The target was cytidylate kinase from Methanopyrus kandleri.

Target sequence: MFSISVVITIGGLPGSGTTTMARRLAEHYGLKHVYAGKIFREMAEERGMDLEEFSKVAEDNPDIDLEIDRRQREAAEEGDVILEGRLAAFVAAGELDHVKGPDLATLKIWLKAPLEVRAERVAKREGIDVEEARRRIQEREKSELKRYKEIYGVDPTDLSLYDLVLDTSRWSEDETFSILKAAIDPLLEREDP

Starting minibinder sequence: SKEEILEKRKKLFNVFLKYFAEDEPFQKFLKENSGLDRESPEFLKKFMKFAKDAYGVDSPLAQ

Here is the predicted structure of the unmutated complex.
Amino acid sequence: MFSISVVITIGGLPGSGTTTMARRLAEHYGLKHVYAGKIFREMAEERGMDLEEFSKVAEDNPDIDLEIDRRQREAAEEGDVILEGRLAAFVAAGELDHVKGPDLATLKIWLKAPLEVRAERVAKREGIDVEEARRRIQEREKSELKRYKEIYGVDPTDLSLYDLVLDTSRWSEDETFSILKAAIDPLLEREDP
Amino acid sequence: SKEEILEKRKKLFNVFLKYFAEDEPFQKFLKENSGLDRESPEFLKKFMKFAKDAYGVDSPLAQ
Repeated sequence: MFSISVVITIGGLPGSGTTTMARRLAEHYGLKHVYAGKIFREMAEERGMDLEEFSKVAEDNPDIDLEIDRRQREAAEEGDVILEGRLAAFVAAGELDHVKGPDLATLKIWLKAPLEVRAERVAKREGIDVEEARRRIQEREKSELKRYKEIYGVDPTDLSLYDLVLDTSRWSEDETFSILKAAIDPLLEREDP
Repeated sequence: SKEEILEKRKKLFNVFLKYFAEDEPFQKFLKENSGLDRESPEFLKKFMKFAKDAYGVDSPLAQ
């Protein structure tokens, strides 16, 4: 039986380098890069809506987020993809009530960094005070943890689902990329693309 | 009203923060406009023009 090709998931806390690594790895391996914003835009386009119109549909509507998860699952079923997101590993693993199924992931990656490092990165990226970035990160993480437990029945701080957990503050961007490549390359040599 | 327009622009900006925070064009926009209060009418007007130019938002709120 031929497997679905490559499915890599990358999740992480805000400011951990998740998007940069997902983009670089997708480019390096020739994989699709799928994340919530891309799907949100596709959903708007399919409905003939611009993003303002679709944002009104999505306002305080968790069904949109559940549909994004289902579309990430569909992308994993098609294969040759990097799924980026806080819940991407759960989606690929089939571990959410609305996306139950077999574990499709080749490798499930979680990137982390100390809050101080993440706050500095977010502040620089968004052009805001480090203290404001820290406050926004902490508020977002507290809200997401509560919401994920209540809506999805998962604890995103339980990292037991992940195959690789890496603190990105200890390495440069290029070094982090090299570490992730070293984890991925042997798995692709064993799998038919 | 002006207040309604401002609130609609703020809501769209929050959707961008939720779904597009990691997009390079949006990150560049935020950094280039870091000197403005994100809740100010000036910032939000610039944001609407950015959203139109980079993401195809076609809205009278961009005026």

All structures and binding changes described here were computed from predicted interfaces, and none was measured.

The first variant gave the binder proline in place of Ala21 and glutamate in place of Asp23, and was predicted to bind far more avidly than the starting design. Pro21 rested against target Arg140, where alanine had made no lasting contact. Glu23 kept the salt bridge to target Arg41 and, being a carbon longer, also packed and hydrogen-bonded with target Tyr35. Either loop mutation could have supplied the gain, and both entered the running best.

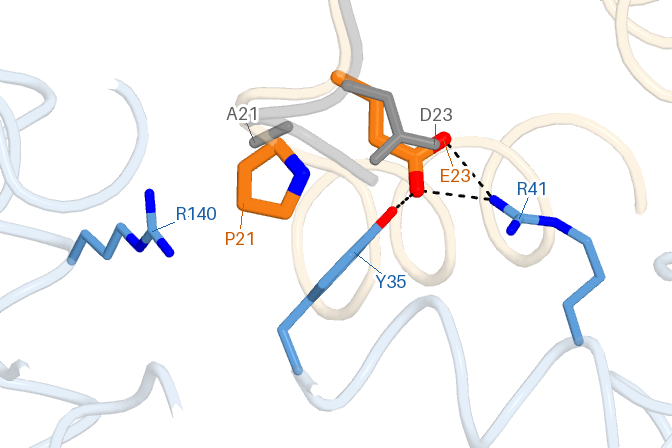
Glutamate in place of Asp23 and proline in place of Ala21, with old side chains gray, new ones orange, and target Tyr35, Arg41 and Arg140 blue. These views use one predicted model apiece and draw its polar contacts as dashes; the discussion ignores those that don't recur across predictions.

Next came tyrosine in place of Phe16, glutamine in place of Phe20, threonine in place of Lys31 and asparagine in place of Ser34. Predicted call: greatly reduced binding. Both phenylalanines had lain against target Leu51, with Phe20 also covering target Gly37, Phe40 and Arg41. Adding polarity to this hydrophobic face of the first helix plausibly hurt, but the variant could not be placed reliably on the target, so its contacts were unknown.

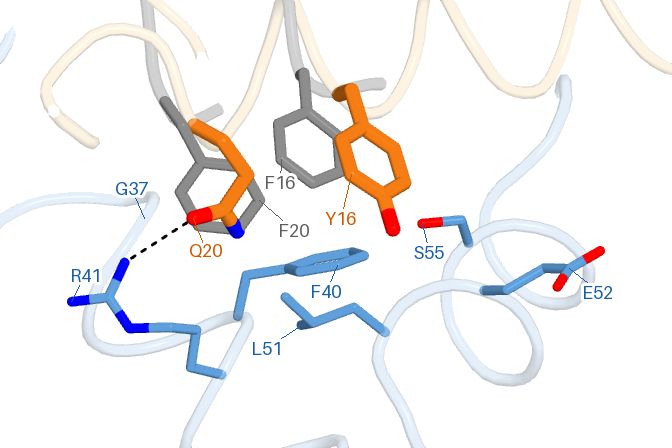
Glutamine in place of Phe20 and tyrosine in place of Phe16, with target Gly37, Phe40, Arg41 and Leu51.

With isoleucine in place of Leu12, tyrosine in place of Gln27, tryptophan in place of Tyr55 and methionine in place of Leu61, the computed outcome against the running best was probably negative. Trp55 spread beyond target Leu51 onto Phe40, Arg41, Ala44 and Asp50, while binder Phe20 lost touch with that leucine. Tyr27 gave up a hydrogen bond to target Glu126. The larger ring at 55 may have competed with existing packing.

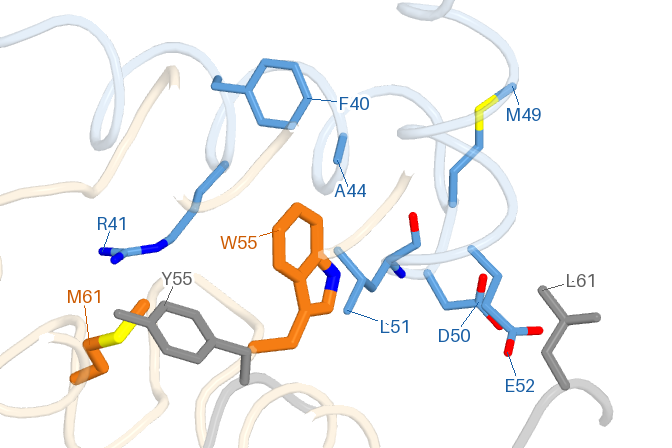
Tryptophan in place of Tyr55 and methionine in place of Leu61, with target Phe40, Arg41, Leu51 and Glu52.

Threonine in place of Glu22, tyrosine in place of Gln27 and histidine in place of both Arg38 and Asp58 appeared highly detrimental to predicted binding. Thr22 still touched target Thr19 but lacked the salt bridge to target Arg125. His38 hydrogen-bonded to target Arg136 but lacked the bridge to target Glu126. Losing charge pairs with neighboring target residues was a likely cost.

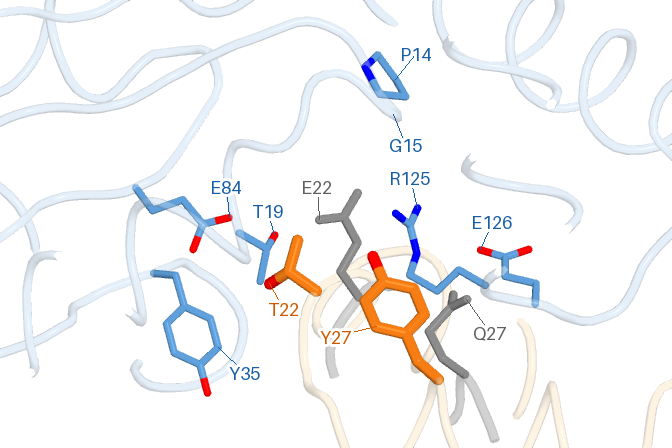
Threonine in place of Glu22 and tyrosine in place of Gln27, with target Thr19, Glu84, Arg125 and Glu126.

A variant with leucine in place of Met48, asparagine in place of Ala54 and lysine in place of both Asp58 and Pro60 was slightly favorable for modelled binding and became the running best. Only position 58 made steady contact, keeping its backbone hydrogen bond to target Asp50. Extra positive charge near that acid may have helped, though the contacts offered no clear explanation.

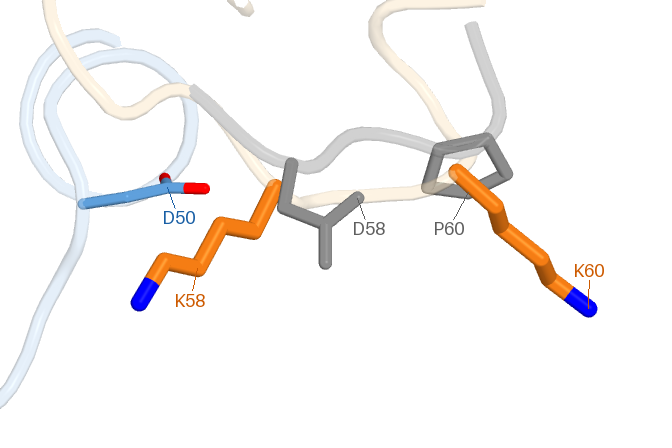
Lysine in place of both Asp58 and Pro60, with target Asp50.

With threonine in place of Phe20 and tryptophan in place of Gln27, predicted affinity fell. The small threonine reached only target Gly37, giving up Phe40, Arg41 and Leu51. Trp27 stayed against target Arg125 but lost glutamine's hydrogen bonds to it and to Glu126. Both the thinner hydrophobic packing and the missing polar contacts could have contributed.

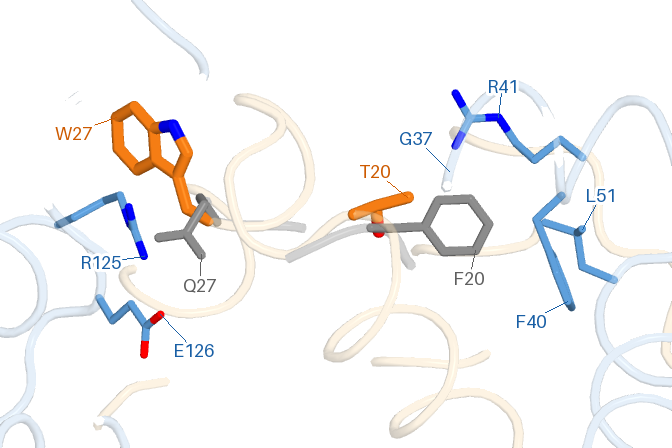
Threonine in place of Phe20 and tryptophan in place of Gln27, with target Gly37, Phe40, Leu51 and Arg125.

The mutant with aspartate in place of Glu22 and histidine in place of Ser59 was expected to bind less avidly than the running best. Asp22 retained the salt bridge to target Arg125, though it sat near the like charge of target Glu84. His59 lost serine's hydrogen bond to target Glu52, and binder Leu12 also left that residue, so a looser hold there may have mattered.

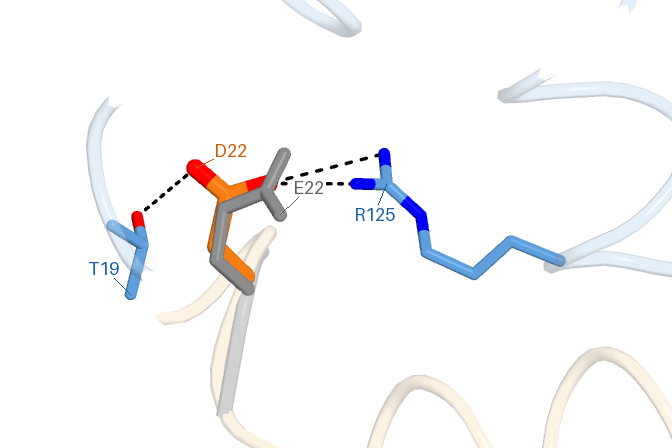
Aspartate in place of Glu22, with target Thr19 and Arg125.

The next variant combined methionine in place of Leu48, glutamate in place of Asp53, valine in place of Asn54 and leucine in place of Ala62. Predicted call: essentially no effect on binding, so none was kept. These positions in the third helix and tail had made no lasting target contact, and afterward only Met48 grazed target Glu52, which probably explained their tolerance.

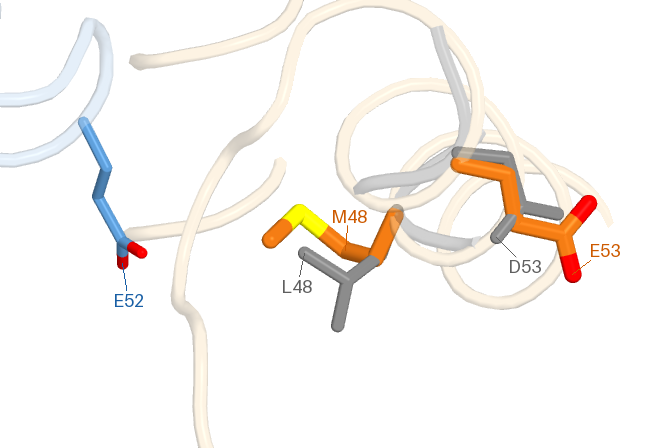
Methionine in place of Leu48 and glutamate in place of Asp53, with target Glu52.

For tyrosine in place of both Leu30 and Arg38, asparagine in place of Val57 and tryptophan in place of Leu61, the computed outcome was strongly negative. Target Glu126 lost its packing with Leu30 and its salt bridge with Arg38, as Tyr30 moved to target Arg136 and Tyr38 found no steady partner. The binder shifted, and new hydrogen bonds from Asn57 to target Asp50 and Trp61 to target Glu52 evidently did not compensate.

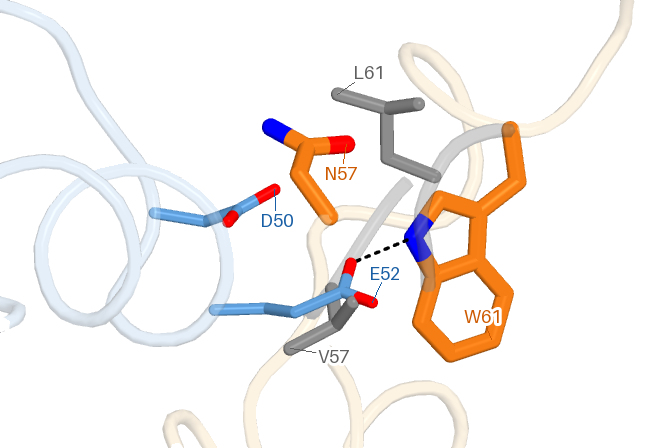
Asparagine in place of Val57 and tryptophan in place of Leu61, with target Asp50 and Glu52 and the old binder laid onto the new pose.

Glutamine in place of both Pro21 and Glu22, leucine in place of Gln27 and tyrosine in place of Lys31 appeared inconsequential for predicted binding and were not retained. Position 22 lost its salt bridge to target Arg125, and position 27 its hydrogen bonds. However, Gln22 hydrogen-bonded to target Glu84 and Arg23, and Tyr31 covered target Glu126 and Gly127, so gains may have balanced losses.

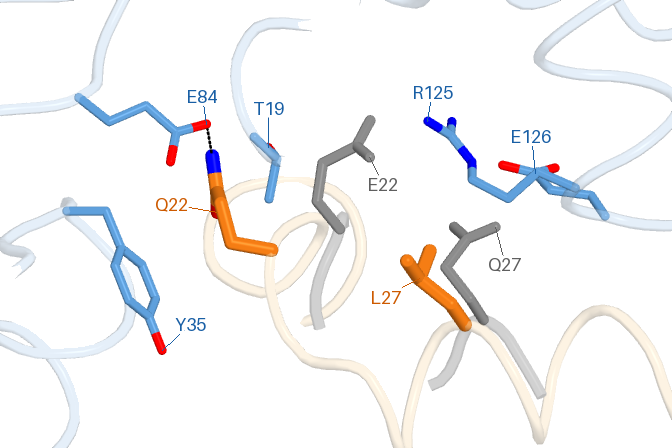
Glutamine in place of Glu22 and leucine in place of Gln27, with target Thr19, Tyr35, Glu84 and Arg125.

The combination of alanine in place of Pro21, aspartate in place of Glu23, methionine in place of Leu48 and asparagine in place of Ala62 was unfavorable for modelled binding. Ala21 no longer met target Arg140, and Asp23 held target Arg41 without reaching Tyr35. Since positions 48 and 62 hardly engaged the target, the return to the starting residues at 21 and 23 was the likelier cause.

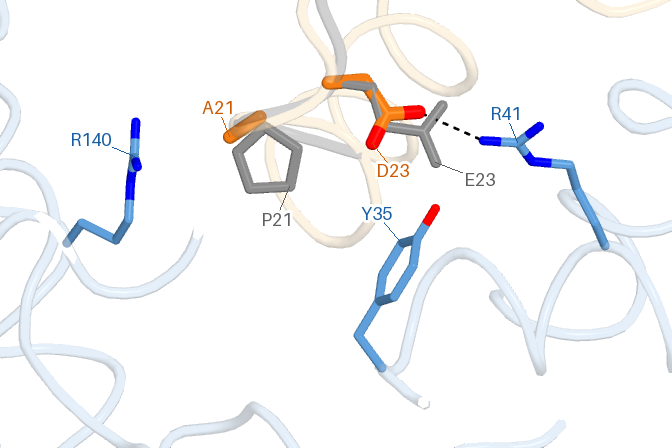
Aspartate in place of Glu23 and alanine in place of Pro21, with target Tyr35, Arg41 and Arg140.

With glutamate in place of Lys8 and asparagine in place of Ala62, predicted affinity was about unchanged, and the running best stood. The charge reversal turned a repulsion from target Lys56 into a salt bridge but put an acid beside target Glu52, effects that perhaps cancelled. Asn62, like alanine, stayed clear of the target.

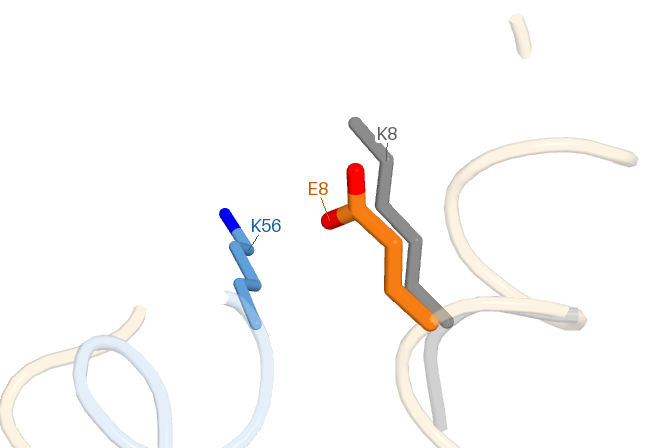
Glutamate in place of Lys8, with target Lys56.

The mutant with threonine in place of Val15, arginine in place of Gln27 and alanine in place of both Lys31 and Ser34 was expected to bind much as the running best did, and was set aside. Threonine, similar to valine in shape, still fitted against target Phe40 and Ser55 and added a hydrogen bond to the serine. The alanines maintained contact with target Glu126 and Gly127. This preserved packing may have cushioned Arg27's like charge beside target Arg125.

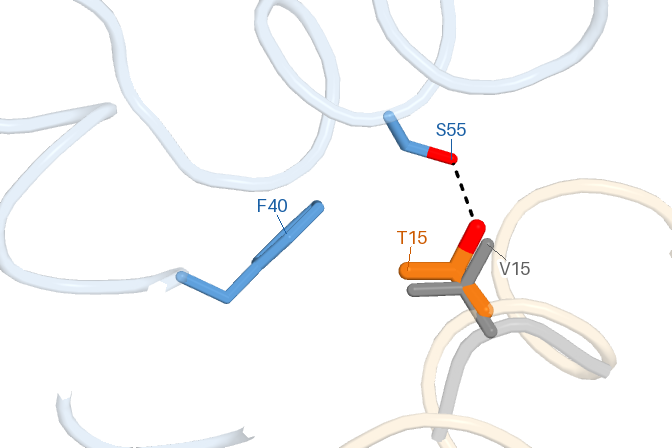
Threonine in place of Val15, with target Phe40 and Ser55.

Then came glutamate in place of Lys8, glutamine in place of Leu17, glycine in place of Pro21 and asparagine in place of Ala62. Predicted call: enhanced binding, and all four joined the running best. None of the new residues touched the target steadily, and contact with target Arg140 vanished, although binder Val57 settled against target Glu52. The mutations at 8 and 62 had been neutral as a pair, suggesting a role for 17 or 21. Glycine may have relaxed the loop, but the contacts did not explain the gain.

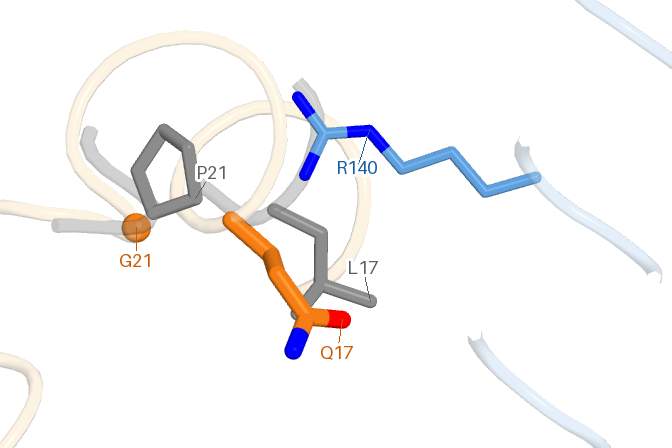
Glycine in place of Pro21 and glutamine in place of Leu17, with target Arg140.

Computed against this running best, tyrosine in place of Glu23 with aspartate in place of Arg38 was negative for binding. Tyr23 lay against target Thr19 and Tyr35 and hydrogen-bonded to target Glu84, but forfeited the salt bridge to target Arg41. Asp38 paired with target Arg136 instead of Glu126. Taken together, the original pairings seemed to be worth more than their replacements.

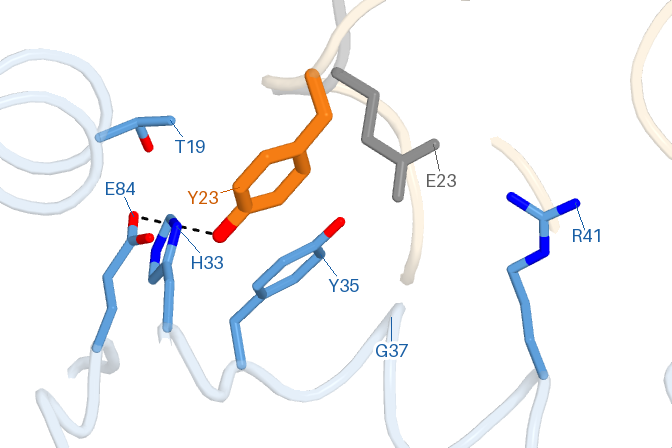
Tyrosine in place of Glu23, with target Thr19, Tyr35, Arg41 and Glu84.

Asparagine in place of Lys11 with valine in place of Phe16 appeared severely detrimental to predicted binding. Asn11 met target Glu59 as lysine had, whereas Val16 scarcely reached target Leu51, on which the phenyl ring had rested. Lost hydrophobic bulk at 16 was the more evident explanation, though neither mutation was tested alone.

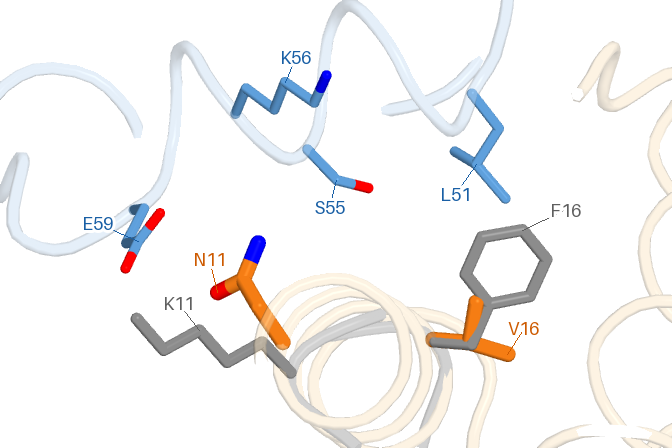
Asparagine in place of Lys11 and valine in place of Phe16, with target Leu51 and Glu59.

A variant with arginine in place of both Lys11 and Gln27, threonine in place of Val15 and aspartate in place of Glu23 was very unfavorable for modelled binding. Arg11 gained a salt bridge to target Glu59, but Thr15 lost target Phe40, Asp23 lost target Tyr35, and Arg27 faced the positive charge of target Arg125. Thr15 and Arg27 had been tolerated in another combination, which cast suspicion on the shorter acid.

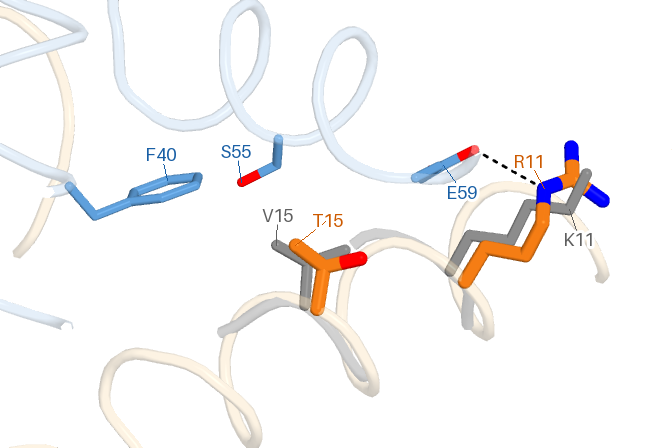
Threonine in place of Val15 and arginine in place of Lys11, with target Phe40, Ser55 and Glu59.

With arginine in place of Lys11 and leucine in place of Lys31, predicted affinity was essentially unchanged, and neither was adopted. Arg11 again added a salt bridge to target Glu59, while Leu31 stayed on target Glu126 but left Arg125. Binder Val15 also slipped off target Phe40, so the new bridge was perhaps weak or offset by lost packing.

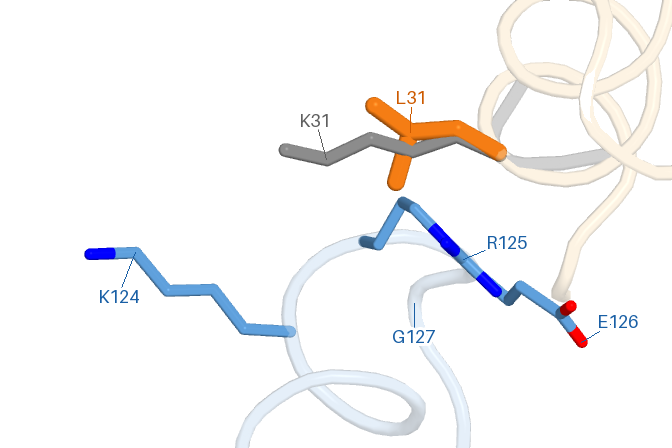
Leucine in place of Lys31, with target Lys124, Arg125, Glu126 and Gly127.

The mutant with histidine in place of both Lys18 and Lys58, glutamine in place of Glu23 and methionine in place of Leu30 was expected to bind far less avidly than the running best. His18 lost the salt bridge to target Asp65. Gln23 still touched target Tyr35, but without the hydrogen bond or the bridge to target Arg41, and Met30 only brushed target Glu126. With the backbone bond at 58 intact, the lost charge pairs were plausible causes.

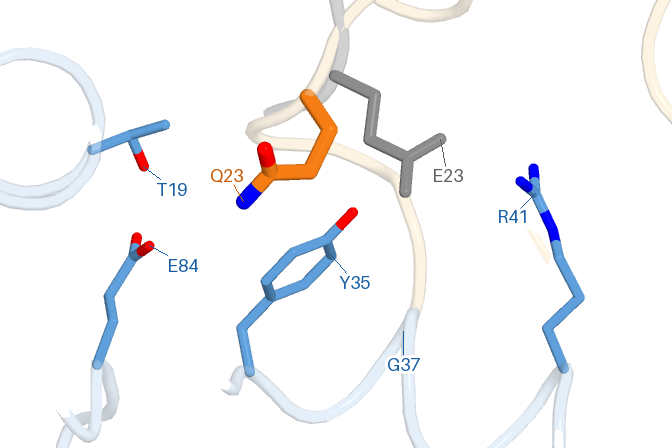
Glutamine in place of Glu23, with target Tyr35 and Arg41.

The best design overall was the variant that added Glu8, Gln17, Gly21 and Asn62 to the previously adopted Glu23, Leu48, Asn54, Lys58 and Lys60. It was predicted to bind far better than the starting design, with a confidently modelled interface.

Final sequence: SKEEILEERKKLFNVFQKYFGEEEPFQKFLKENSGLDRESPEFLKKFLKFAKDNYGVKSKLNQ

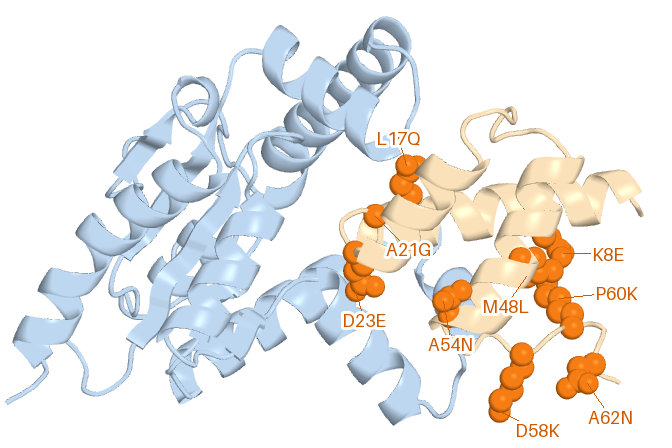
The whole final complex, with the target pale blue, the binder pale orange and side chains that differ from the start as orange spheres.

The predictions favored a hydrophobic face on the binder's first helix, with Phe16 and Phe20 against target Leu51, and Val15, Tyr19 and Phe20 against target Phe40. Beside it, they favored glutamate at 23, charged to pair with target Arg41 and long enough to reach target Tyr35. Every variant that replaced Phe16, Phe20, Glu23 or Arg38 fared worse, although always alongside other mutations.

Around that core, the favored design paired Lys18 with target Asp65 and Glu22 with target Arg125, and held target Glu126 with hydrophobic Leu30 and positive Arg38. Binder positions 8, 31, 48, 54 and 62 accepted varied side chains, and position 21 did not need to touch the target. The predictions argued against smaller or more polar residues at 16 and 20, a shortened or neutral residue at 23, and giving up the positive charge at 38 or, on thinner evidence, 18. Aromatic residues at 27 appeared only in variants that fared worse or probably worse, and new contacts from bulky side chains generally did not repay the established ones they displaced.